Researcher: The site on our target, the HupH hydrogenase expression protein C-terminal domain-containing protein from bacteria, sets a polar, partly charged helix beside proline-rich loops. How can an 88-residue minibinder cover the greasy patches while satisfying the polar groups?

The target sequence is: MQKLQDIAVRVEGKDSANPPVNHSNATPVMHEVLHSLKQLKERGVAATIDLKSIPFGPGDEEELLHHLGCGEVSIELQSLGKSRICETLYPGVWLIDHYNAAGERVALSLEINRVPEIVKSQPEDISDAIIRLEQQLNPDSSA

The starting binder is: NEEEEELIKKVQEIYKEILEELGLDPEDFESYIYIVEYEGELWVIAYFFSKDGSYMIRIILAPGGKYARVEIKKDDEEYKLRIKLENQ

Here is the predicted structure of the unmutated complex.
Amino acid sequence: MQKLQDIAVRVEGKDSANPPVNHSNATPVMHEVLHSLKQLKERGVAATIDLKSIPFGPGDEEELLHHLGCGEVSIELQSLGKSRICETLYPGVWLIDHYNAAGERVALSLEINRVPEIVKSQPEDISDAIIRLEQQLNPDSSA
Amino acid sequence: NEEEEELIKKVQEIYKEILEELGLDPEDFESYIYIVEYEGELWVIAYFFSKDGSYMIRIILAPGGKYARVEIKKDDEEYKLRIKLENQ
Repeated sequence: MQKLQDIAVRVEGKDSANPPVNHSNATPVMHEVLHSLKQLKERGVAATIDLKSIPFGPGDEEELLHHLGCGEVSIELQSLGKSRICETLYPGVWLIDHYNAAGERVALSLEINRVPEIVKSQPEDISDAIIRLEQQLNPDSSA
Repeated sequence: NEEEEELIKKVQEIYKEILEELGLDPEDFESYIYIVEYEGELWVIAYFFSKDGSYMIRIILAPGGKYARVEIKKDDEEYKLRIKLENQ
């Protein structure tokens, strides 16, 4: 049985009679990123971290994104709304930002994966492409 | 402080219940408990990682311990729970 004082506790945020110094709530997320990268490398398991579910204080999202940085790959998807996928400075860590048609952010997440799943062509779309190309190359429309 | 100690105790109780439900031994886990401030109130973000790397349990405990959001990942499977706490 593990007692309360035997567990490592890290306190971020204020806990004093004085005003708190700037604190980073990004550290918990970075710890999950590290764990997820280890699982990707060791077991080939991808992960998603839903950043909208994290209670961020003022500037914490900006600080997290600053620490993650921007890598070399940037992808933009056009669907009902805009989606932007950016490689971070950590290979395997992708920032994914989704907006709806009204321009509202509907999702912000990190995907830990070699390649983000959303950018892969779906088998159904490939099948459709084959049909369209066959029809173009063999236009006998004998119904 | 007393508020933080109460929140830590609540998150550990939730964690203990999850381990019991899953049949897992707390000695196989490492614990990281973060107390964070959001909109002037204290939240808890807690991680419990199995030493073999196969499990991650994340518990986000709302201010006053009103409810918790729990995510359990085992390898490539994930389970999400929302728990309301009676003392509210």

Modeller: All structures and outcomes here are computed, with each mutation's effect inferred from a prediction of the interface and never measured. Each step mutates the binder and is compared with the reference, the best design so far.

Researcher: Binder Y32 lies against target H31, and binder Y38 against target P55, F56 and G57. Would Y32E with Y38E strengthen the grip?

Modeller: No, the predicted grip weakens. The pose shifts, binder E32 hydrogen-bonds to target H31, and E38 loses target G57. Carboxylates may be poor substitutes for rings here, though either mutation could be responsible.

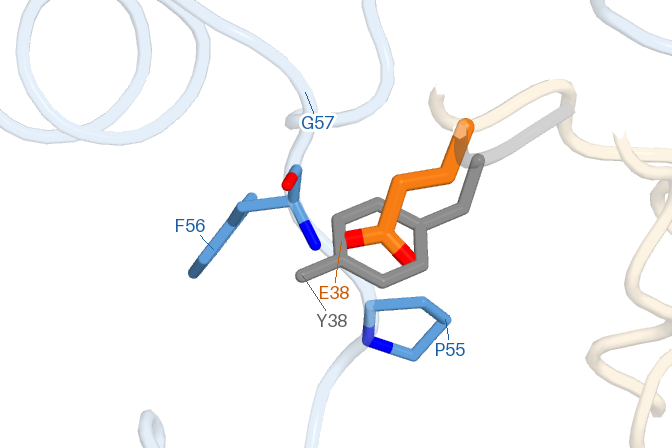
Y38E beside target P55, F56 and G57, with the old side chain gray, the new one orange and target residues blue. Only one of the repeated predictions is pictured each time, with dashes for its possible hydrogen bonds; some don't hold up in repeat predictions, and the text doesn't count them.

Researcher: If the reference acquires Y38H alone, replacing the tyrosine on that same target loop, which way does binding move?

Modeller: Upward, the prediction says. In a shifted pose, H38 touches target P55 and F56 and hydrogen-bonds to the F56 backbone. A compact ring with a polar nitrogen probably suits a loop offering both carbon surface and exposed backbone. Y38H carries forward.

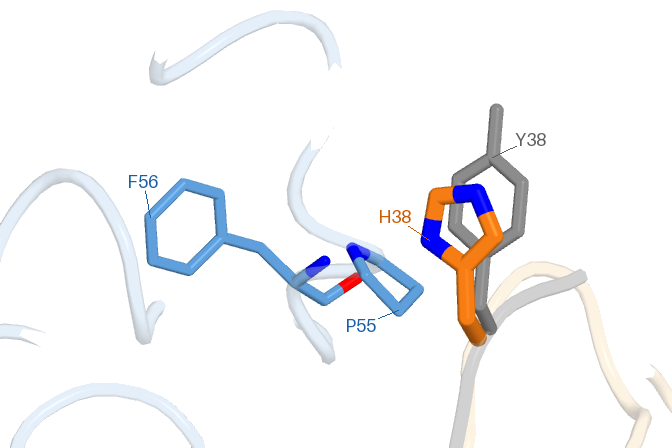
Y38H near target P55 and F56, with the old binder overlaid on the new pose.

Researcher: Binder Y32 touches target H31, while Y34 contacts target T27 and P28 and hydrogen-bonds to H31. Is binding tighter or looser with Y32V and Y34G?

Modeller: Far tighter, as modelled. The pose moves again: V32 covers target P28 and H31, G34 makes little contact, and the backbone of binder I33 gains a hydrogen bond to target N22. Shedding bulk may let this strand settle against the target. Both mutations join the reference, their separate shares unknown.

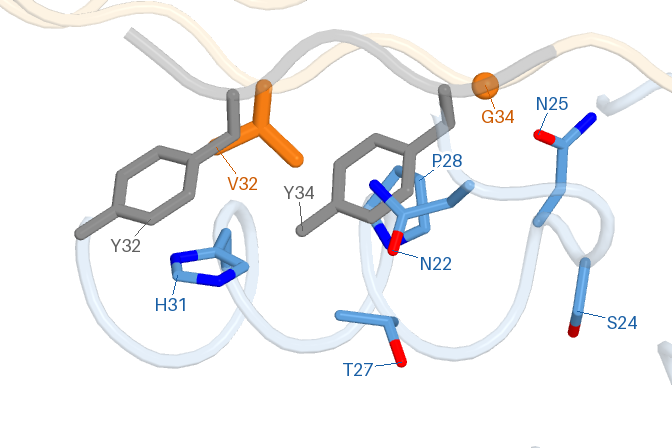
Y34G and Y32V among target N22, N25, P28 and H31.

Researcher: Binder S31 only grazes target P19. Is S31P favourable?

Modeller: It is predicted to be neutral. The new proline rests against target P19, but that small contact apparently adds little, so serine stays.

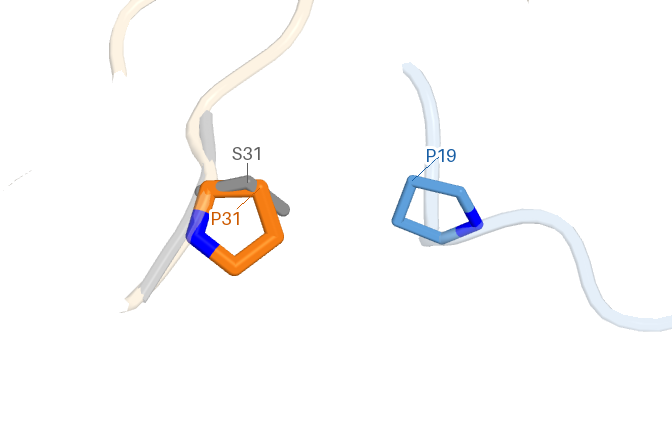
S31P beside target P19, with the old binder overlaid.

Researcher: Binder G34 skims target N22, N25 and P28, and H38 holds target P55 and F56. Should G34Y with H38E be avoided?

Modeller: Yes, predicted binding drops sharply. Y34 regains its bond to target H31, but the pose shifts and binder I33 loses its backbone bonds to target N22. E38 loses the F56 bond and approaches the like-charged target D60. Both bulk and repulsion could contribute.

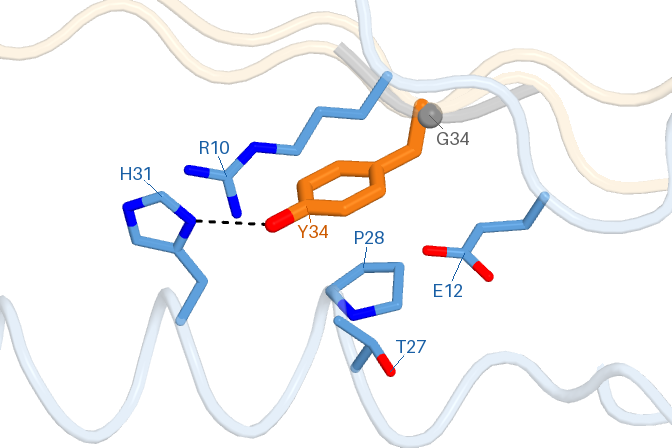
G34Y among target R10, E12, T27, P28 and H31, with the old binder overlaid.

Researcher: Binder E37 brushes target F56, G57 and P58, and binder D75 forms a salt bridge with target R43. What consequence do E37D and D75E have?

Modeller: Essentially none is predicted. D37 remains peripheral and E75 keeps the bridge, suggesting that either acid can reach this arginine. Neither mutation is kept.

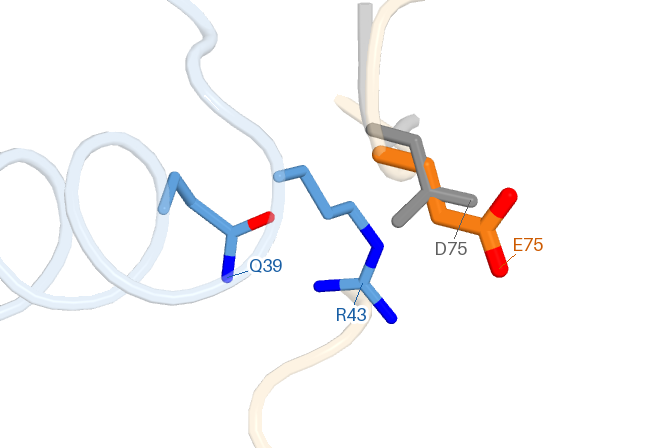
D75E near target Q39 and R43.

Researcher: Binder W43 rests on target P55, and F49 on target H31, E32 and H35. Would W43H with F49D strengthen the grip?

Modeller: No, the modelled grip is much weaker. H43 still meets target P55, whereas D49 hardly reaches target H31 and H35. Losing the phenyl ring and putting an acid near target E32 is a plausible cause, though this step doesn't isolate it.

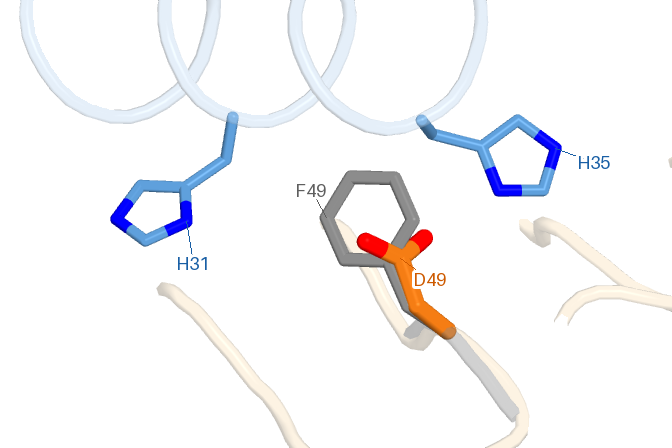
F49D near target H31 and H35, with the old binder overlaid.

Researcher: Binder K73 makes only glancing contact with target E32, A47 and T48. Where does K73R move binding?

Modeller: Probably nowhere; the prediction is flat. R73 forms a salt bridge with target E32 and a hydrogen bond to target S36. Binder R58 already pairs with that glutamate, so another partner may add little.

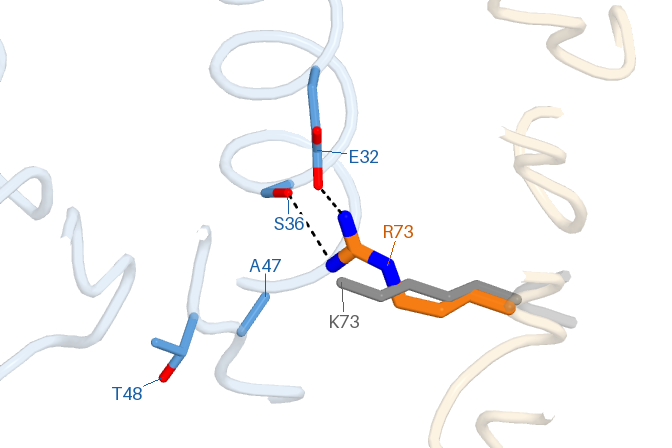
K73R among target E32, S36, A47 and T48.

Researcher: Binder Y47 lies on target P28 and E32, hydrogen-bonding to the latter, and M56 lies on target E32 and H35. Tighter or looser with Y47D and M56V?

Modeller: Far looser by prediction, and the binder can't be placed reliably, so there are no new contacts to trust. Both side chains shorten, and one brings negative charge toward target E32. Either change might undermine the hold on the helix.

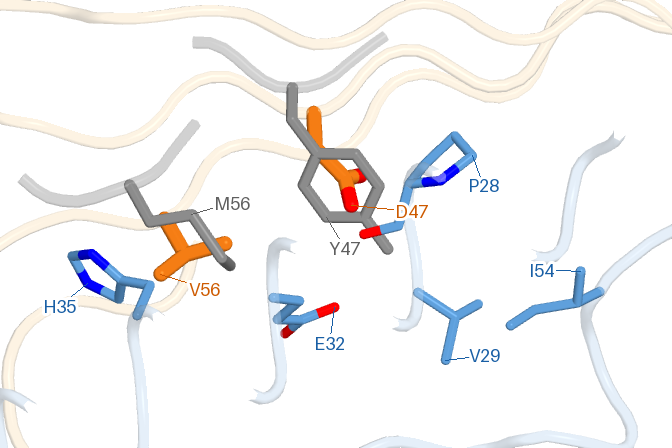
Y47D and M56V with target P28, E32 and H35.

Researcher: Binder E4 just brushes target H23, and K73 still sits lightly by target E32, A47 and T48. Is E4K with K73R favourable?

Modeller: It is computed to be neither helpful nor harmful. K4 stays marginal, while R73 bridges to target E32 and bonds to the target T48 backbone. Again, extra polar contacts bring no evident gain.

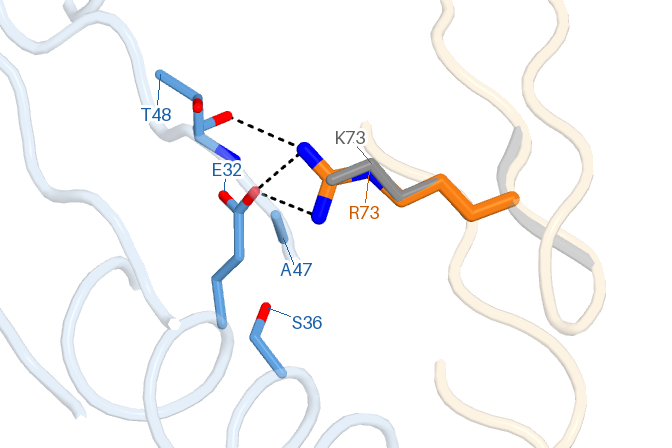
K73R with target E32, S36, A47 and T48.

Researcher: Binder E4 is at the fringe by target H23, and F49 covers target H31, E32 and H35. Should E4D with F49Y be avoided?

Modeller: Yes, expected binding falls. D4 remains marginal, while Y49 hydrogen-bonds to the backbone of target H31 and E32. Tyrosine is the likelier culprit, since burying a hydroxyl against an already hydrogen-bonded helix may cost more than it returns. The pair leaves that unproven.

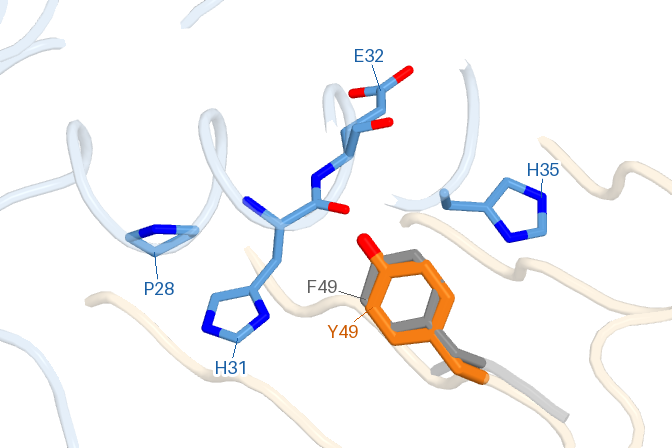
F49Y beside target P28, H31, E32 and H35.

Researcher: Binder Y55 scarcely meets target H35, and R58 forms a salt bridge with target E32. What follows from Y55M with R58E?

Modeller: Predicted binding becomes weaker. M55 hardly contacts the target either, but E58 puts an acid beside target E32, and binder G53 loses its backbone bond to target Q39. Turning attraction into repulsion is the most natural explanation.

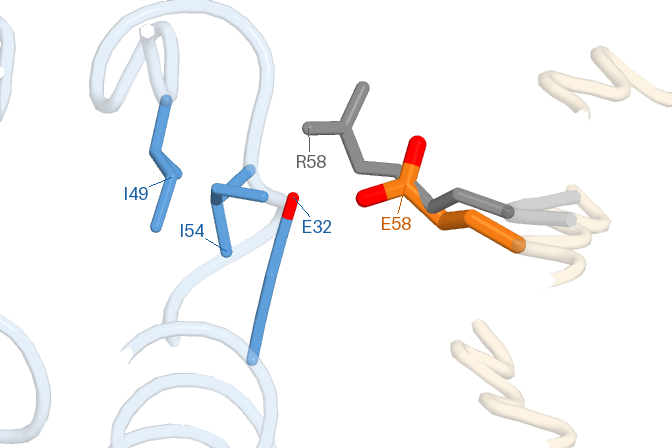
R58E near target E32, I49 and I54.

Researcher: Binder P26 sits in a loop with no lasting target contact. Would P26A strengthen the grip?

Modeller: No, modelled binding stays roughly where it is. Alanine also makes no lasting contact, and the loop seems to tolerate losing proline's rigidity.

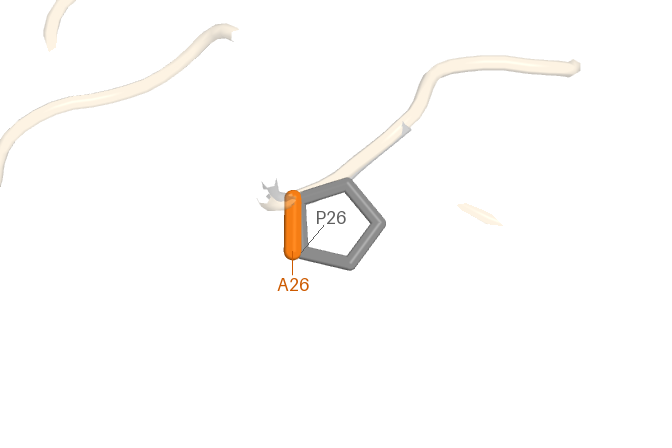
P26A with the old binder overlaid and no target residue close enough to draw.

Researcher: Binder W43 leans on target P55, and I45 on target N25 and I54. Which way does binding move with W43T and I45L?

Modeller: Upward, according to the prediction. T43 keeps the contact with target P55, and L45 keeps target N25 but leaves I54. The contacts don't explain the gain, although a smaller residue at 43 might ease the fit. Both mutations enter the reference.

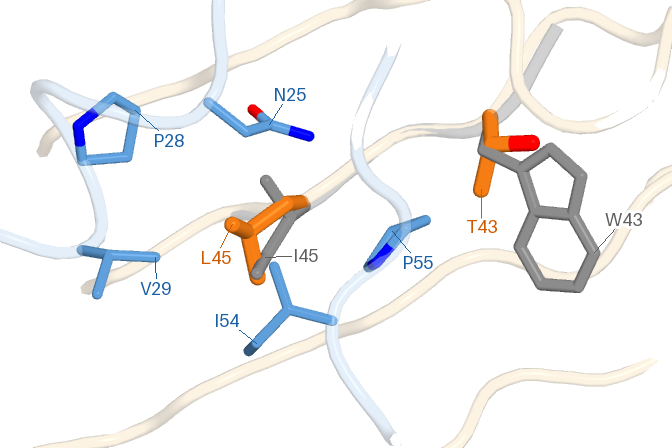
I45L and W43T among target N25, P28, I54 and P55.

Researcher: Binder Q88, at the chain's end, has no persistent target contact. Tighter or looser with Q88N?

Modeller: Neither; it is expected to bind about as well. The shorter amide also stays clear of the target.

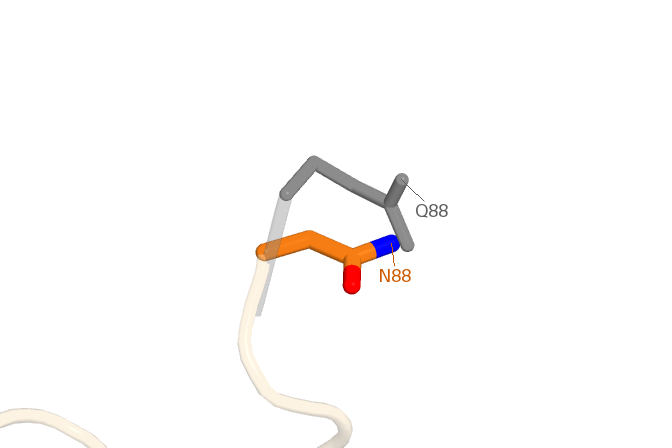
Q88N with the old binder overlaid and no target residue within drawing range.

Researcher: Binder K10 makes no regular target contact, and S54 grazes target Q39. Is K10R with S54N favourable?

Modeller: It is neutral in the prediction. Neither new side chain engages the target consistently, so the light touch on target Q39 seems dispensable.

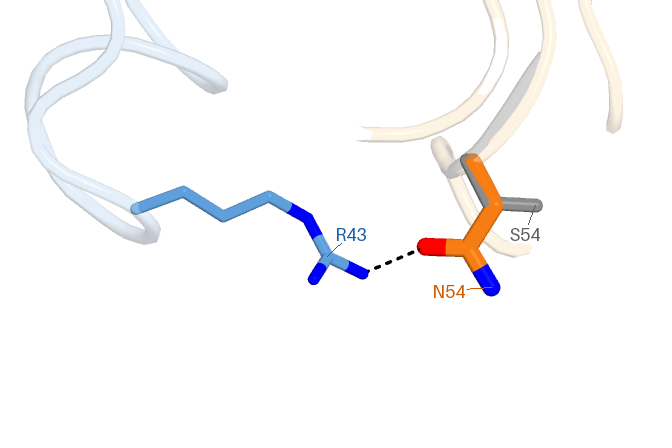
S54N near target R43, with the old binder overlaid.

Researcher: Binder E13, in the first helix, has no stable contact with the target. Should E13A be avoided?

Modeller: Not necessarily; it is predicted to be neutral. A13 brushes target V9 and R10, and binder L85 picks up target V9, but these contacts apparently count for little. Glutamate stays.

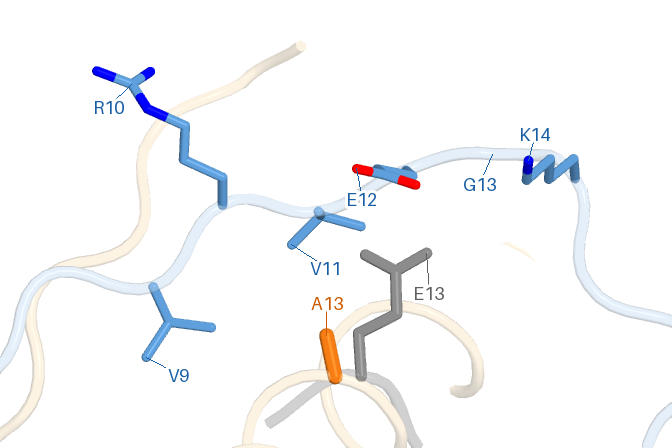
E13A near target V9 and R10.

Researcher: Binder K16, like E13, lacks a lasting target contact. What consequence do E13S and K16W have?

Modeller: Computed binding is about unchanged. S13 stays unengaged and W16 only skims target K14, so the large ring seems to find nowhere to bury itself.

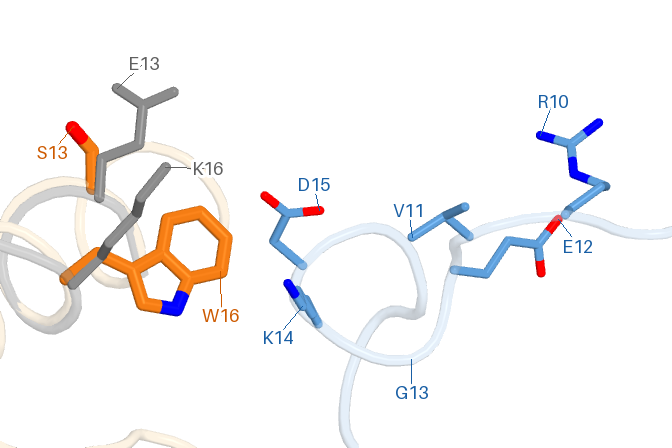
K16W and E13S near the target stretch from R10 to D15.

Researcher: Which design is best overall?

Modeller: The one carrying Y32V, Y34G, Y38H, W43T and I45L. It is predicted to bind far better than the start, with a confidently modelled interface.

Its sequence is: NEEEEELIKKVQEIYKEILEELGLDPEDFESVIGIVEHEGELTVLAYFFSKDGSYMIRIILAPGGKYARVEIKKDDEEYKLRIKLENQ

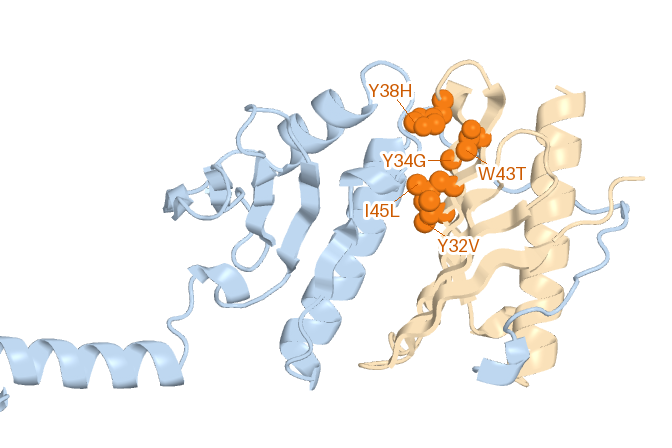
The final complex, with the target pale blue, the binder pale orange and side chains that differ from the start as orange spheres.

Researcher: What does this target want from a binder?

Modeller: On the target helix, the predictions favour broad, largely nonpolar cover: binder Y47 over target P28 and E32, with F49 and M56 reaching toward target H35. Target E32 takes a hydrogen bond from binder Y47 and positive charge from binder R58 and K73, while target R43 accepts either acid at binder position 75.

Along the binder's first strand, they favour valine at 32 with glycine at 34, an arrangement in which the backbones of binder I33 and I35 bond to target N22. At the target's P55 loop, they favour histidine at 38 for packing and a backbone hydrogen bond, with threonine at 43 and leucine at 45 nearby.

They disfavour designs with acids at binder positions 38, 47, 49 or 58, tyrosine at 49, or bulk restored at 34, though each of those comes paired with another mutation. The changes in the binder's first helix and at its tail offer no evident predicted gain, and extra hydrogen bonds alone do not guarantee one.